Recognizing an aromatic-rich surface on a YokE-like PH domain protein

A surface that mixes exposed aromatic rings with charged side chains makes conflicting demands on a partner. The rings favor nonpolar cover, while nearby charges and backbone groups need polar partners to replace any water they lose. The target here, a YokE-like PH domain-containing protein from Brevibacterium, offers such a site, with tryptophan, phenylalanine and methionine in its loops and lysine and arginine on its strands. The binder is a helical miniprotein of 92 residues. All structures and binding effects described here are predicted by computation, not measured.

Target sequence: MRDSTEPASTLLAALSRQREKPAPLSAFKVVIDRFLDKDEVVHLALEGNGWTWVDPLILATDRRVLLLRRGVFGFWSRLDEIAAGDVSGASLKVNMFFGKVIVSSRDGRRIRMGYDAEKHARAFVDSLNRMVSGHDR

Starting binder: SDEDDDGVSDETMEQVADDLEDIAEDRTNPLGELLSLAEKYAAVMNRRGERELRRVIRRARGIRDPRRADRQFKRDLRGLIRRVRRRLRRRR

Modelled complex:
Amino acid sequence: MRDSTEPASTLLAALSRQREKPAPLSAFKVVIDRFLDKDEVVHLALEGNGWTWVDPLILATDRRVLLLRRGVFGFWSRLDEIAAGDVSGASLKVNMFFGKVIVSSRDGRRIRMGYDAEKHARAFVDSLNRMVSGHDR
Amino acid sequence: SDEDDDGVSDETMEQVADDLEDIAEDRTNPLGELLSLAEKYAAVMNRRGERELRRVIRRARGIRDPRRADRQFKRDLRGLIRRVRRRLRRRR
């Protein structure tokens, strides 16, 4: 019996909350196998650059916030990371012609990712901020 | 100075500089998308800013190596942002 806290289950659940159809395991197996620890729980996910393509991906887990990107040949890379204990908050920056989600570290580092759907980016930001303020030690 | 006073407010130019800084720090989008965004900003800048930004865009488009083009674009853009901000401080 599969535990719902496994990385494959929690990553796909987080992705599927912002999709019309369930996120396919085959598209994200590399993320699960290569970028997440076997015990790591994914709480939130936000895909950038629209719903039909997953180029950048930001994940909030029980351990960290990760910025990943899938290149044109399907290879994933990790672009940035902030340990969960160092996350101070998240915000949206709505610029004149585009918008970004920003995740901030207490040491001043920031992860930035362009979003396509403001509704989903706002939900990600609001949820992350609740986790930071509710579980802040 | 005459080119800085062509009906585009200092507040708009400050916003443009802030937004262009986000473009310069973007590591996730292809250069072509960043150049298209930069063109939109050029159209709303004062006359001097527009000329400078269009030159930055043209230079990047003339570089065949995509990674070198991306690095050159962002380097030039950061320089332009600094000049815009310096000019805004001098008006105050």

In the starting model, the binder's first and second helices meet the target loop running from N95 to F98, and the binder loop between them reaches toward the target's strands. Each step mutates the baseline, meaning the best design so far, and is compared with it.

Step 1. T28E puts a charge on a binder loop residue that rests against the target's P56 and L67, and E33G removes a helix 2 side chain that only grazes the target's N49. Predicted affinity decreases sharply, and the baseline stays. No reliable binding geometry emerges. A carboxylate may be poorly accommodated between nonpolar residues, and glycine may weaken the helix, but the two effects cannot be separated.

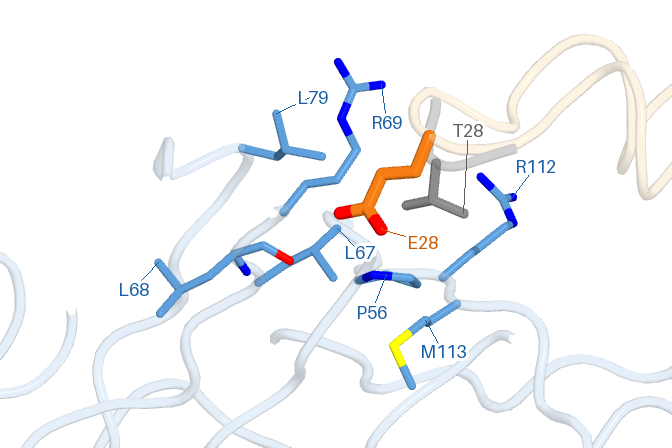
T28E, overlaid on the baseline pose near the target's P56, L67 and R69, with the old side chain gray, the new one orange and target residues blue. Throughout, dashed lines are the polar contacts of just the one model drawn; the text follows the consensus of the predictions, so the two can differ.

Step 2. In helix 1, the binder's D19 lies against the target's N95 and hydrogen-bonds to the backbone of M96, while D26 in the loop has no steady partner. With D19E and D26Y, the design ranks about the same and is not adopted. Glutamate keeps the backbone bond, and tyrosine touches the target's W51 and hydrogen-bonds to N49 and the G114 backbone. Other contacts form too, but the binder's Y41 loses its bond to the target's F97 backbone, so gains and losses may cancel.

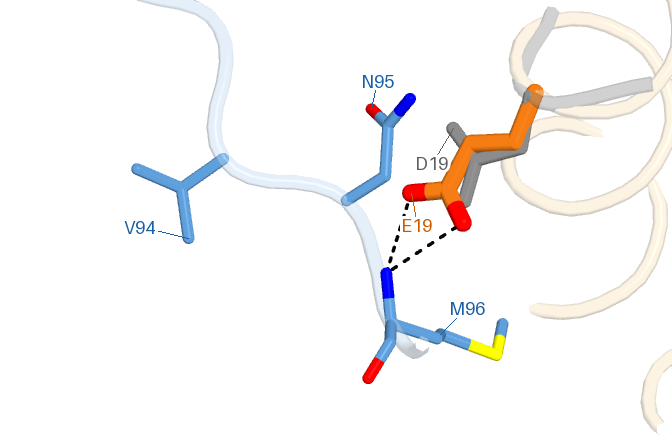
D19E beside the target's V94, N95 and M96.

Step 3. The mutations are I23N, R27G, K40R and V44E. In the baseline, I23 touches the target's F98, K40 and V44 touch F97, and R27 engages R69, L79 and D80. The variant ranks far worse, cannot be placed with confidence, and is dropped. Making the phenylalanines' nonpolar neighbors polar is a plausible cause, as is losing the arginine's salt bridge to D80.

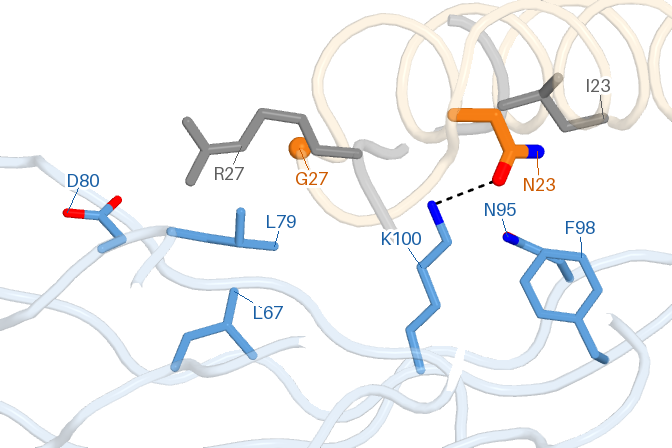
R27G and I23N, with the target's L79, D80 and F98.

Step 4. D19K reverses the charge beside the target's N95 and M96, and D26Q alters a residue without steady contacts. In helix 2, L37F enlarges a neighbor of the target's F97 and F98, while Y41T shortens a residue that covers M96 through F98 and bonds to the F97 backbone. A large decrease in predicted affinity rules the variant out. Its pose is uncertain, though lysine cannot accept a hydrogen bond as aspartate does, and threonine lacks tyrosine's reach.

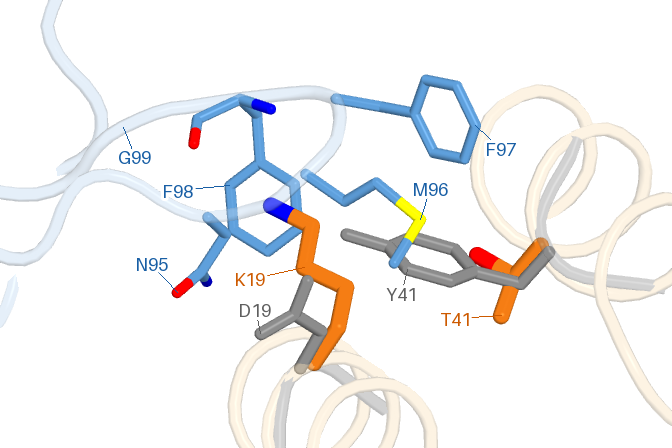
Y41T and D19K, overlaid on the baseline pose at the target's N95, M96, F97 and F98.

Step 5. E11A changes a helix 1 residue with no steady target contact, and N29S shortens a loop residue that brushes the target's N49. Predicted affinity is essentially unchanged, so the baseline stands. Alanine finds no partner and serine only skims the target's W51, which suggests that neither position contributes much in this setting.

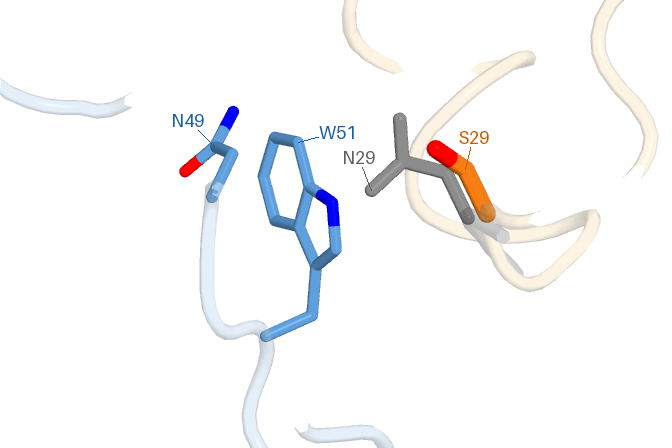
N29S near the target's N49 and W51.

Step 6. D19V, E25L, D26E and E33A all act on acidic binder residues. D19 bonds to the target's M96 backbone, E25 forms a salt bridge with R112, D26 is free, and E33 lightly touches N49. The design ranks much worse and is set aside. The model settles on no dependable pose. Valine and leucine cannot reproduce the polar interactions they replace, which may account for some of the loss.

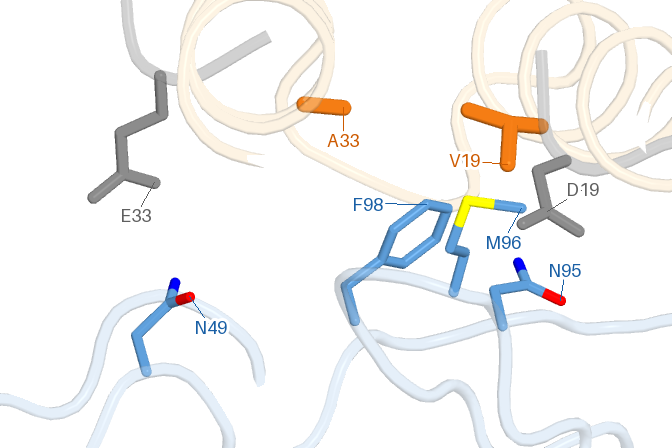
D19V and E33A, overlaid on the baseline pose near the target's N49, N95 and M96.

Step 7. E25R and E33K reverse the charges of the binder residues that pair with the target's R112 and graze its N49, respectively. Predicted affinity decreases steeply, leaving the baseline in place. No trustworthy complex is available to inspect, but an arginine facing R112 would be expected to turn attraction into repulsion. The lysine may also contribute.

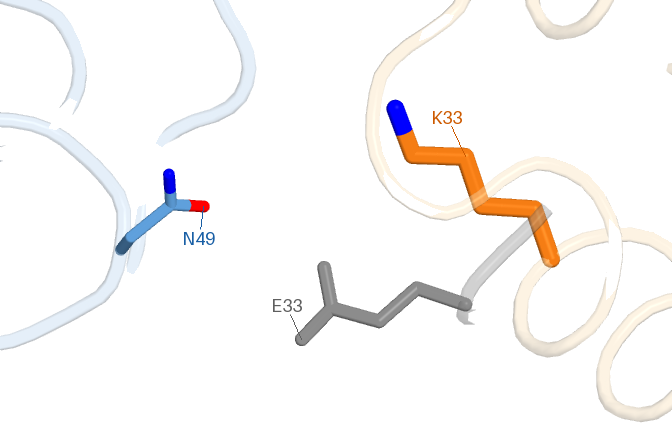
E33K, overlaid on the baseline pose beside the target's N49.

Step 8. This step combines D19A, D22P, R27S and V44A. The binder's D22 forms a salt bridge with the target's K93, hydrogen-bonds to N95, and lies against F98 and K100. D19, R27 and V44 meet the target at M96, D80 and F97, respectively. The combination ranks far worse and is discarded, with its placement unresolved. Several interactions are removed at once and proline can distort helix 1, so no single cause stands out.

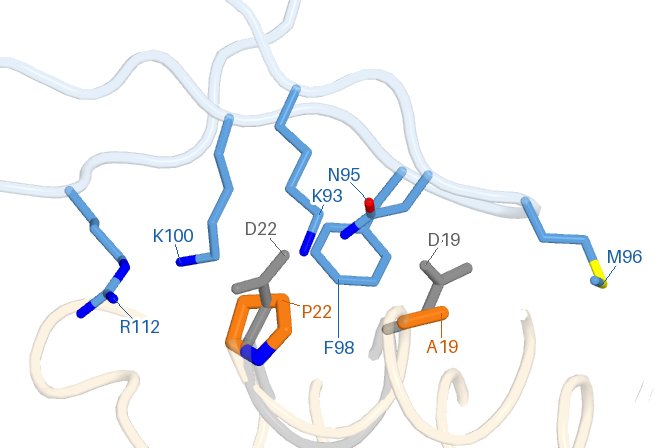
D22P and D19A, overlaid on the baseline pose among the target's K93, N95, M96 and K100.

Step 9. N29S and E33Y replace binder residues that each make only glancing contact with the target's N49. Predicted affinity increases, and both mutations enter the baseline. Serine has no steady partner, whereas tyrosine hydrogen-bonds to N49 and lies against both N49 and W51. Since N29S makes little difference in step 5, tyrosine is the likely source of the gain. Its ring and hydroxyl suit a patch that is both aromatic and polar.

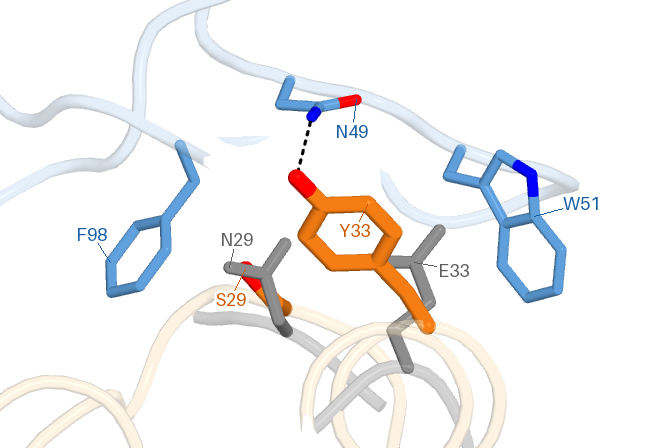
E33Y and N29S, with the target's N49, W51 and F98.

Step 10. L37N and K40R alter helix 2, where leucine contacts the target's F97 and F98 and lysine lies along F97. The variant ranks much worse and is not kept. Arginine still meets F97, but asparagine scarcely reaches either ring. A polar amide may be a poor neighbor for phenylalanines, or arginine may fit less well than lysine; the pair does not distinguish these explanations.

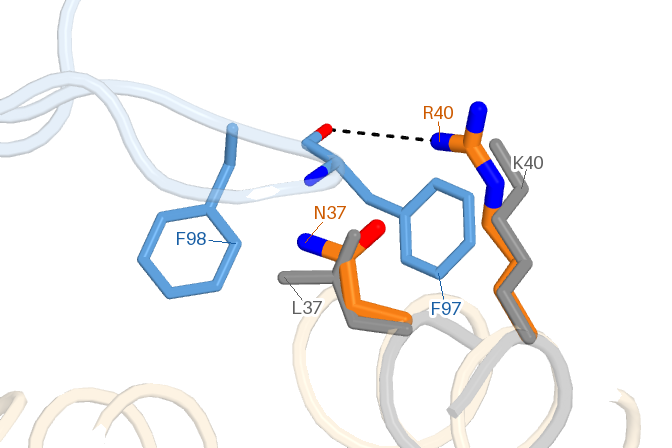
L37N and K40R at the target's F97 and F98.

Step 11. T28V removes a hydroxyl next to the target's P56 and L67, and G32A adds a methyl group where the binder skims W51. G49F and E50L change residues in the binder's helix 3 that lack steady target contacts. Predicted affinity decreases greatly, and the baseline is retained. With no credible pose, the cause remains open: it could be the missing hydroxyl, crowding near W51, or a disturbed binder fold.

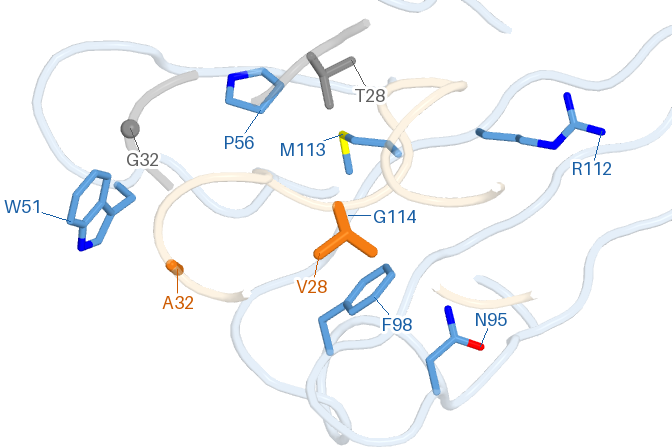
T28V and G32A, overlaid on the baseline pose near the target's W51, P56 and G114.

Step 12. D19F, T28I, P30L and V44Y each introduce a larger side chain. The original residues contact the target at N95 and M96, at P56 and L67, at W51 and V54, and at F97, respectively. The result ranks far below the baseline and is rejected. Its binding geometry is indeterminate. The added bulk may obstruct the fit, and phenylalanine cannot keep aspartate's side-chain hydrogen bonding.

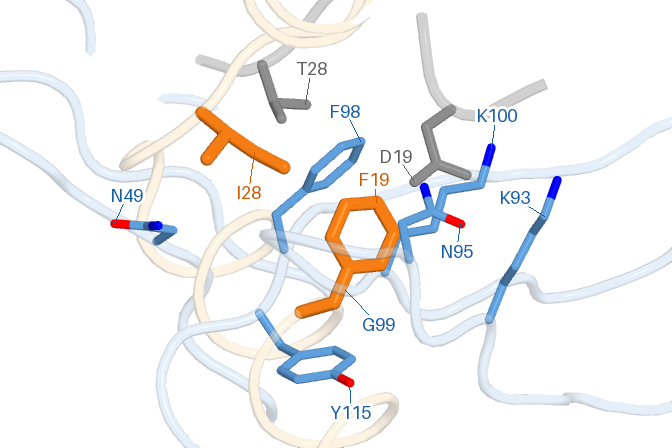
T28I and D19F, overlaid on the baseline pose with the target's N49, N95, F98 and Y115.

Step 13. D6G changes a residue near the binder's N-terminus with no steady target contact, and P30D replaces a loop proline resting on the target's W51 and V54. The design ranks better and becomes the baseline, carrying both mutations. Glycine makes no lasting contact, while aspartate hydrogen-bonds to the target's T52 and sits against T52 and V54. That bond, which proline's side chain cannot form, is the likelier explanation.

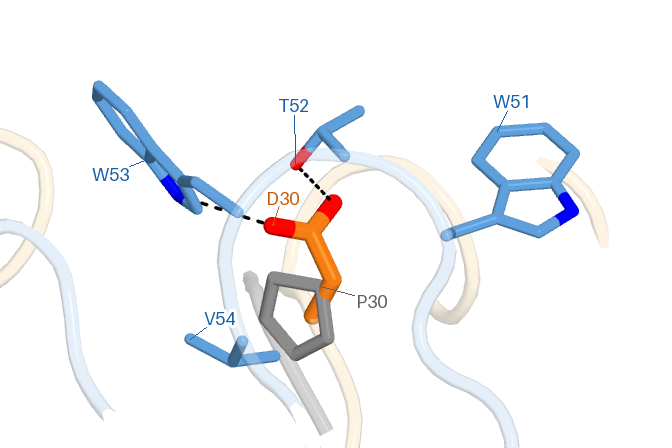
P30D beside the target's W51, T52, W53 and V54.

Step 14. R27I replaces an arginine that bonds to the target's L79 backbone and pairs with D80, and L37F enlarges the leucine against F97 and F98. Predicted affinity decreases, so neither mutation is carried forward. Isoleucine touches L79 without the polar links, and phenylalanine meets the same rings as leucine. The lost links may matter, or the larger ring may fit less comfortably.

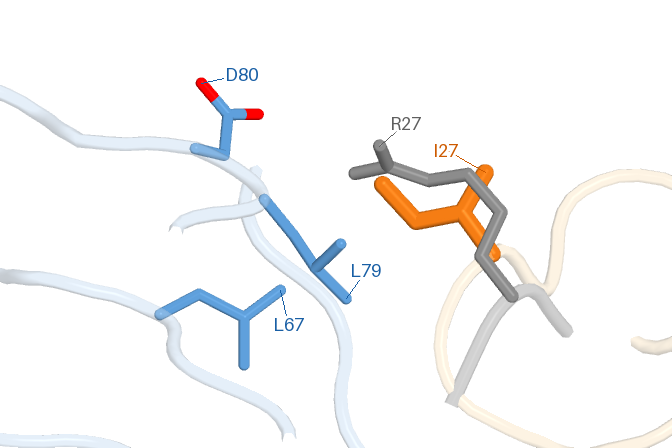
R27I near the target's L67, L79 and D80.

Step 15. D30P restores proline in place of the aspartate bonded to the target's T52, and D70E lengthens a helix 4 residue with no steady target contact. This variant ranks worse, and the baseline holds. Proline touches the target's W51 but gives up T52 and V54, and the backbone bond to the target's R69 passes from the binder's T28 to R27. Because E70 also lacks a partner, this near reversal of step 13 supports a preference for aspartate at position 30.

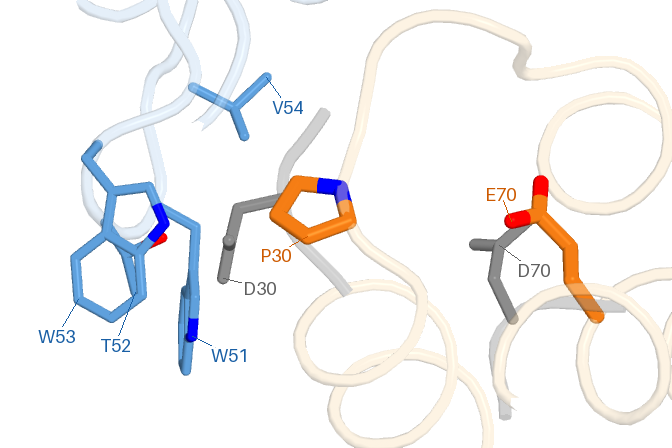
D30P and D70E, with the target's W51, T52, W53 and V54.

Step 16. D19L replaces the aspartate bonded to the target's M96 backbone. S29N and G32V enlarge residues in light contact with the target, the first at V54 and R69 and the second at W51, while P66W changes a helix 4 residue without a steady partner. Predicted affinity decreases by a wide margin, and the variant is abandoned. No pose is convincing. Loss of the carboxylate at position 19 again accompanies a large drop, though never as the only change.

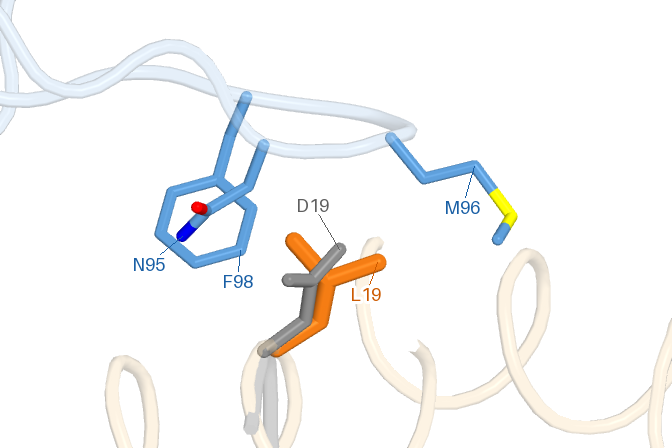
D19L, overlaid on the baseline pose at the target's N95, M96 and F98.

Step 17. D30Y puts a ring where aspartate engages the target's T52 and V54, and L37V shortens the contact with F97 and F98. The pair ranks far worse and is left behind. Tyrosine only brushes the target's T52 and W53, and valine keeps F98 alone. The binder's R27 and T28 also lose their bonds to the target's L79 and R69, suggesting that the bulky tyrosine may unseat the loop.

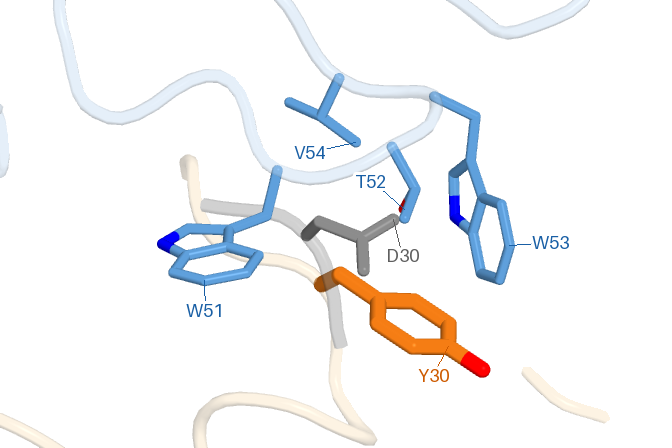
D30Y beside the target's W51, T52, W53 and V54.

Step 18. I23F enlarges the helix 1 residue against the target's F98, and K40V shortens the helix 2 residue along F97. There is a large decrease in predicted affinity, and the baseline is unchanged. Both new residues keep their aromatic partners, but the surroundings shift. The binder's D22 trades a salt bridge with the target's K100 for one with R112, and D26 takes up K100. The binder's T28 loses its bond to R69, and Y33 its packing against N49. The helices may sit differently, although the contacts do not show which mutation is responsible.

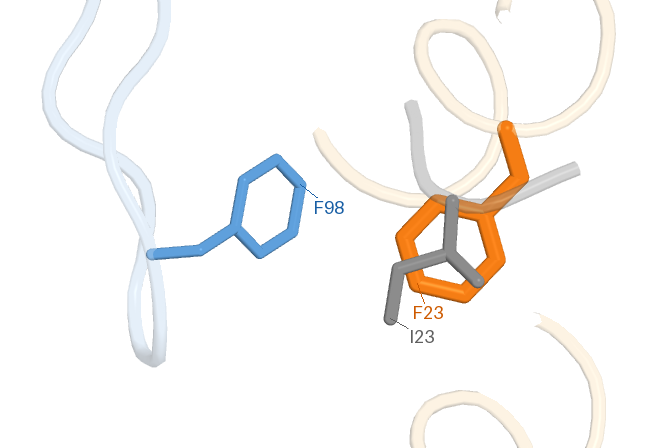
I23F against the target's F98.

Step 19. V16A trims a helix 1 residue that grazes the target's M96, and L37A trims the leucine against F97 and F98. D5N and L80A change binder residues without steady target contacts. Predicted affinity increases, and all four mutations join the baseline. A16 still grazes M96, and A37 merely brushes F97. The binder's D26 now meets the target's F98, T28 bonds to the G114 backbone, and R27 regains its backbone bond to R69. R27 loses its links to L79 and D80, and D22 no longer rests against K100. Smaller side chains may let the binder settle differently, but no mutation can be credited alone.

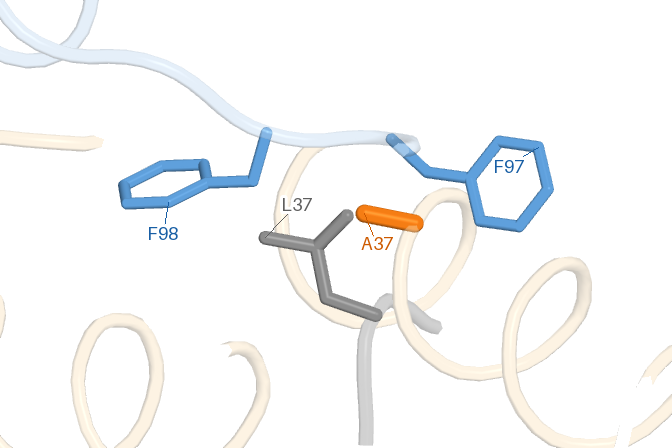
L37A near the target's F97 and F98.

The design from step 19 is the best overall. It ranks far better than the start, and its interface is predicted with confidence. It carries D5N, D6G, V16A, N29S, P30D, E33Y, L37A and L80A.

Final binder: SDEDNGGVSDETMEQAADDLEDIAEDRTSDLGYLLSAAEKYAAVMNRRGERELRRVIRRARGIRDPRRADRQFKRDLRGAIRRVRRRLRRRR

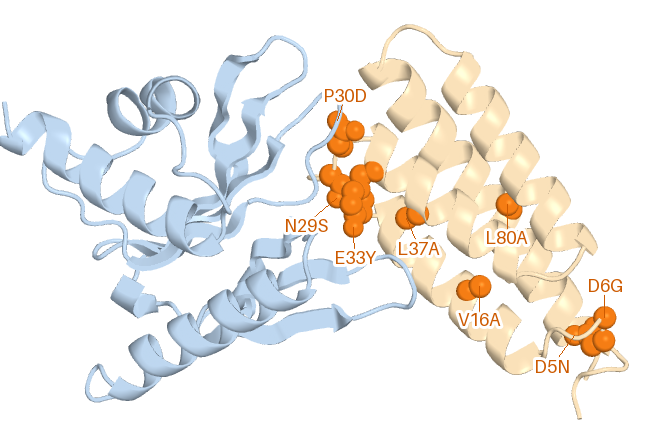
The whole final complex, with the target pale blue, the binder pale orange and side chains that differ from the start as orange spheres.

The predictions favor a binder that covers the target's exposed rings while satisfying the polar groups around them. In the final model, the binder's I23, D26 and L34 meet the target's F98, and K40, Y41 and V44 meet F97, with Y41 also bonding to the backbone of M96 and F97. Acidic residues secure the edge of this patch: D19 bonds to the target's M96 backbone, and D22 pairs with K93 and K100. Glutamate appears tolerable at position 19. Support for keeping these residues comes from modelled contacts and combined mutations, so their individual contributions remain uncertain.

The clearest preferences are for aspartate at binder position 30 and tyrosine at 33. The short carboxylate of D30 fits the target's loop, where the residue bonds to the backbone of T52, W53 and V54. Y33 finishes against the target's N49 and D116, bonded to the Y115 backbone. Nearby, the binder's small, polar T28 touches P56 and M113 and bonds to the G114 backbone, and S29 bonds to N49. Position 37 can be as small as alanine, and the salt bridge from R27 is dispensable in the final model.

The predictions disfavor designs that remove the acid at binder position 19 or 22, replace the glutamate at 25 with leucine or arginine, substitute T28 or K40, enlarge G32, or put proline or tyrosine at 30. Extra nonpolar bulk is no dependable route to higher predicted affinity here. The favored side chains are those whose size fits the site and whose polar groups find a partner.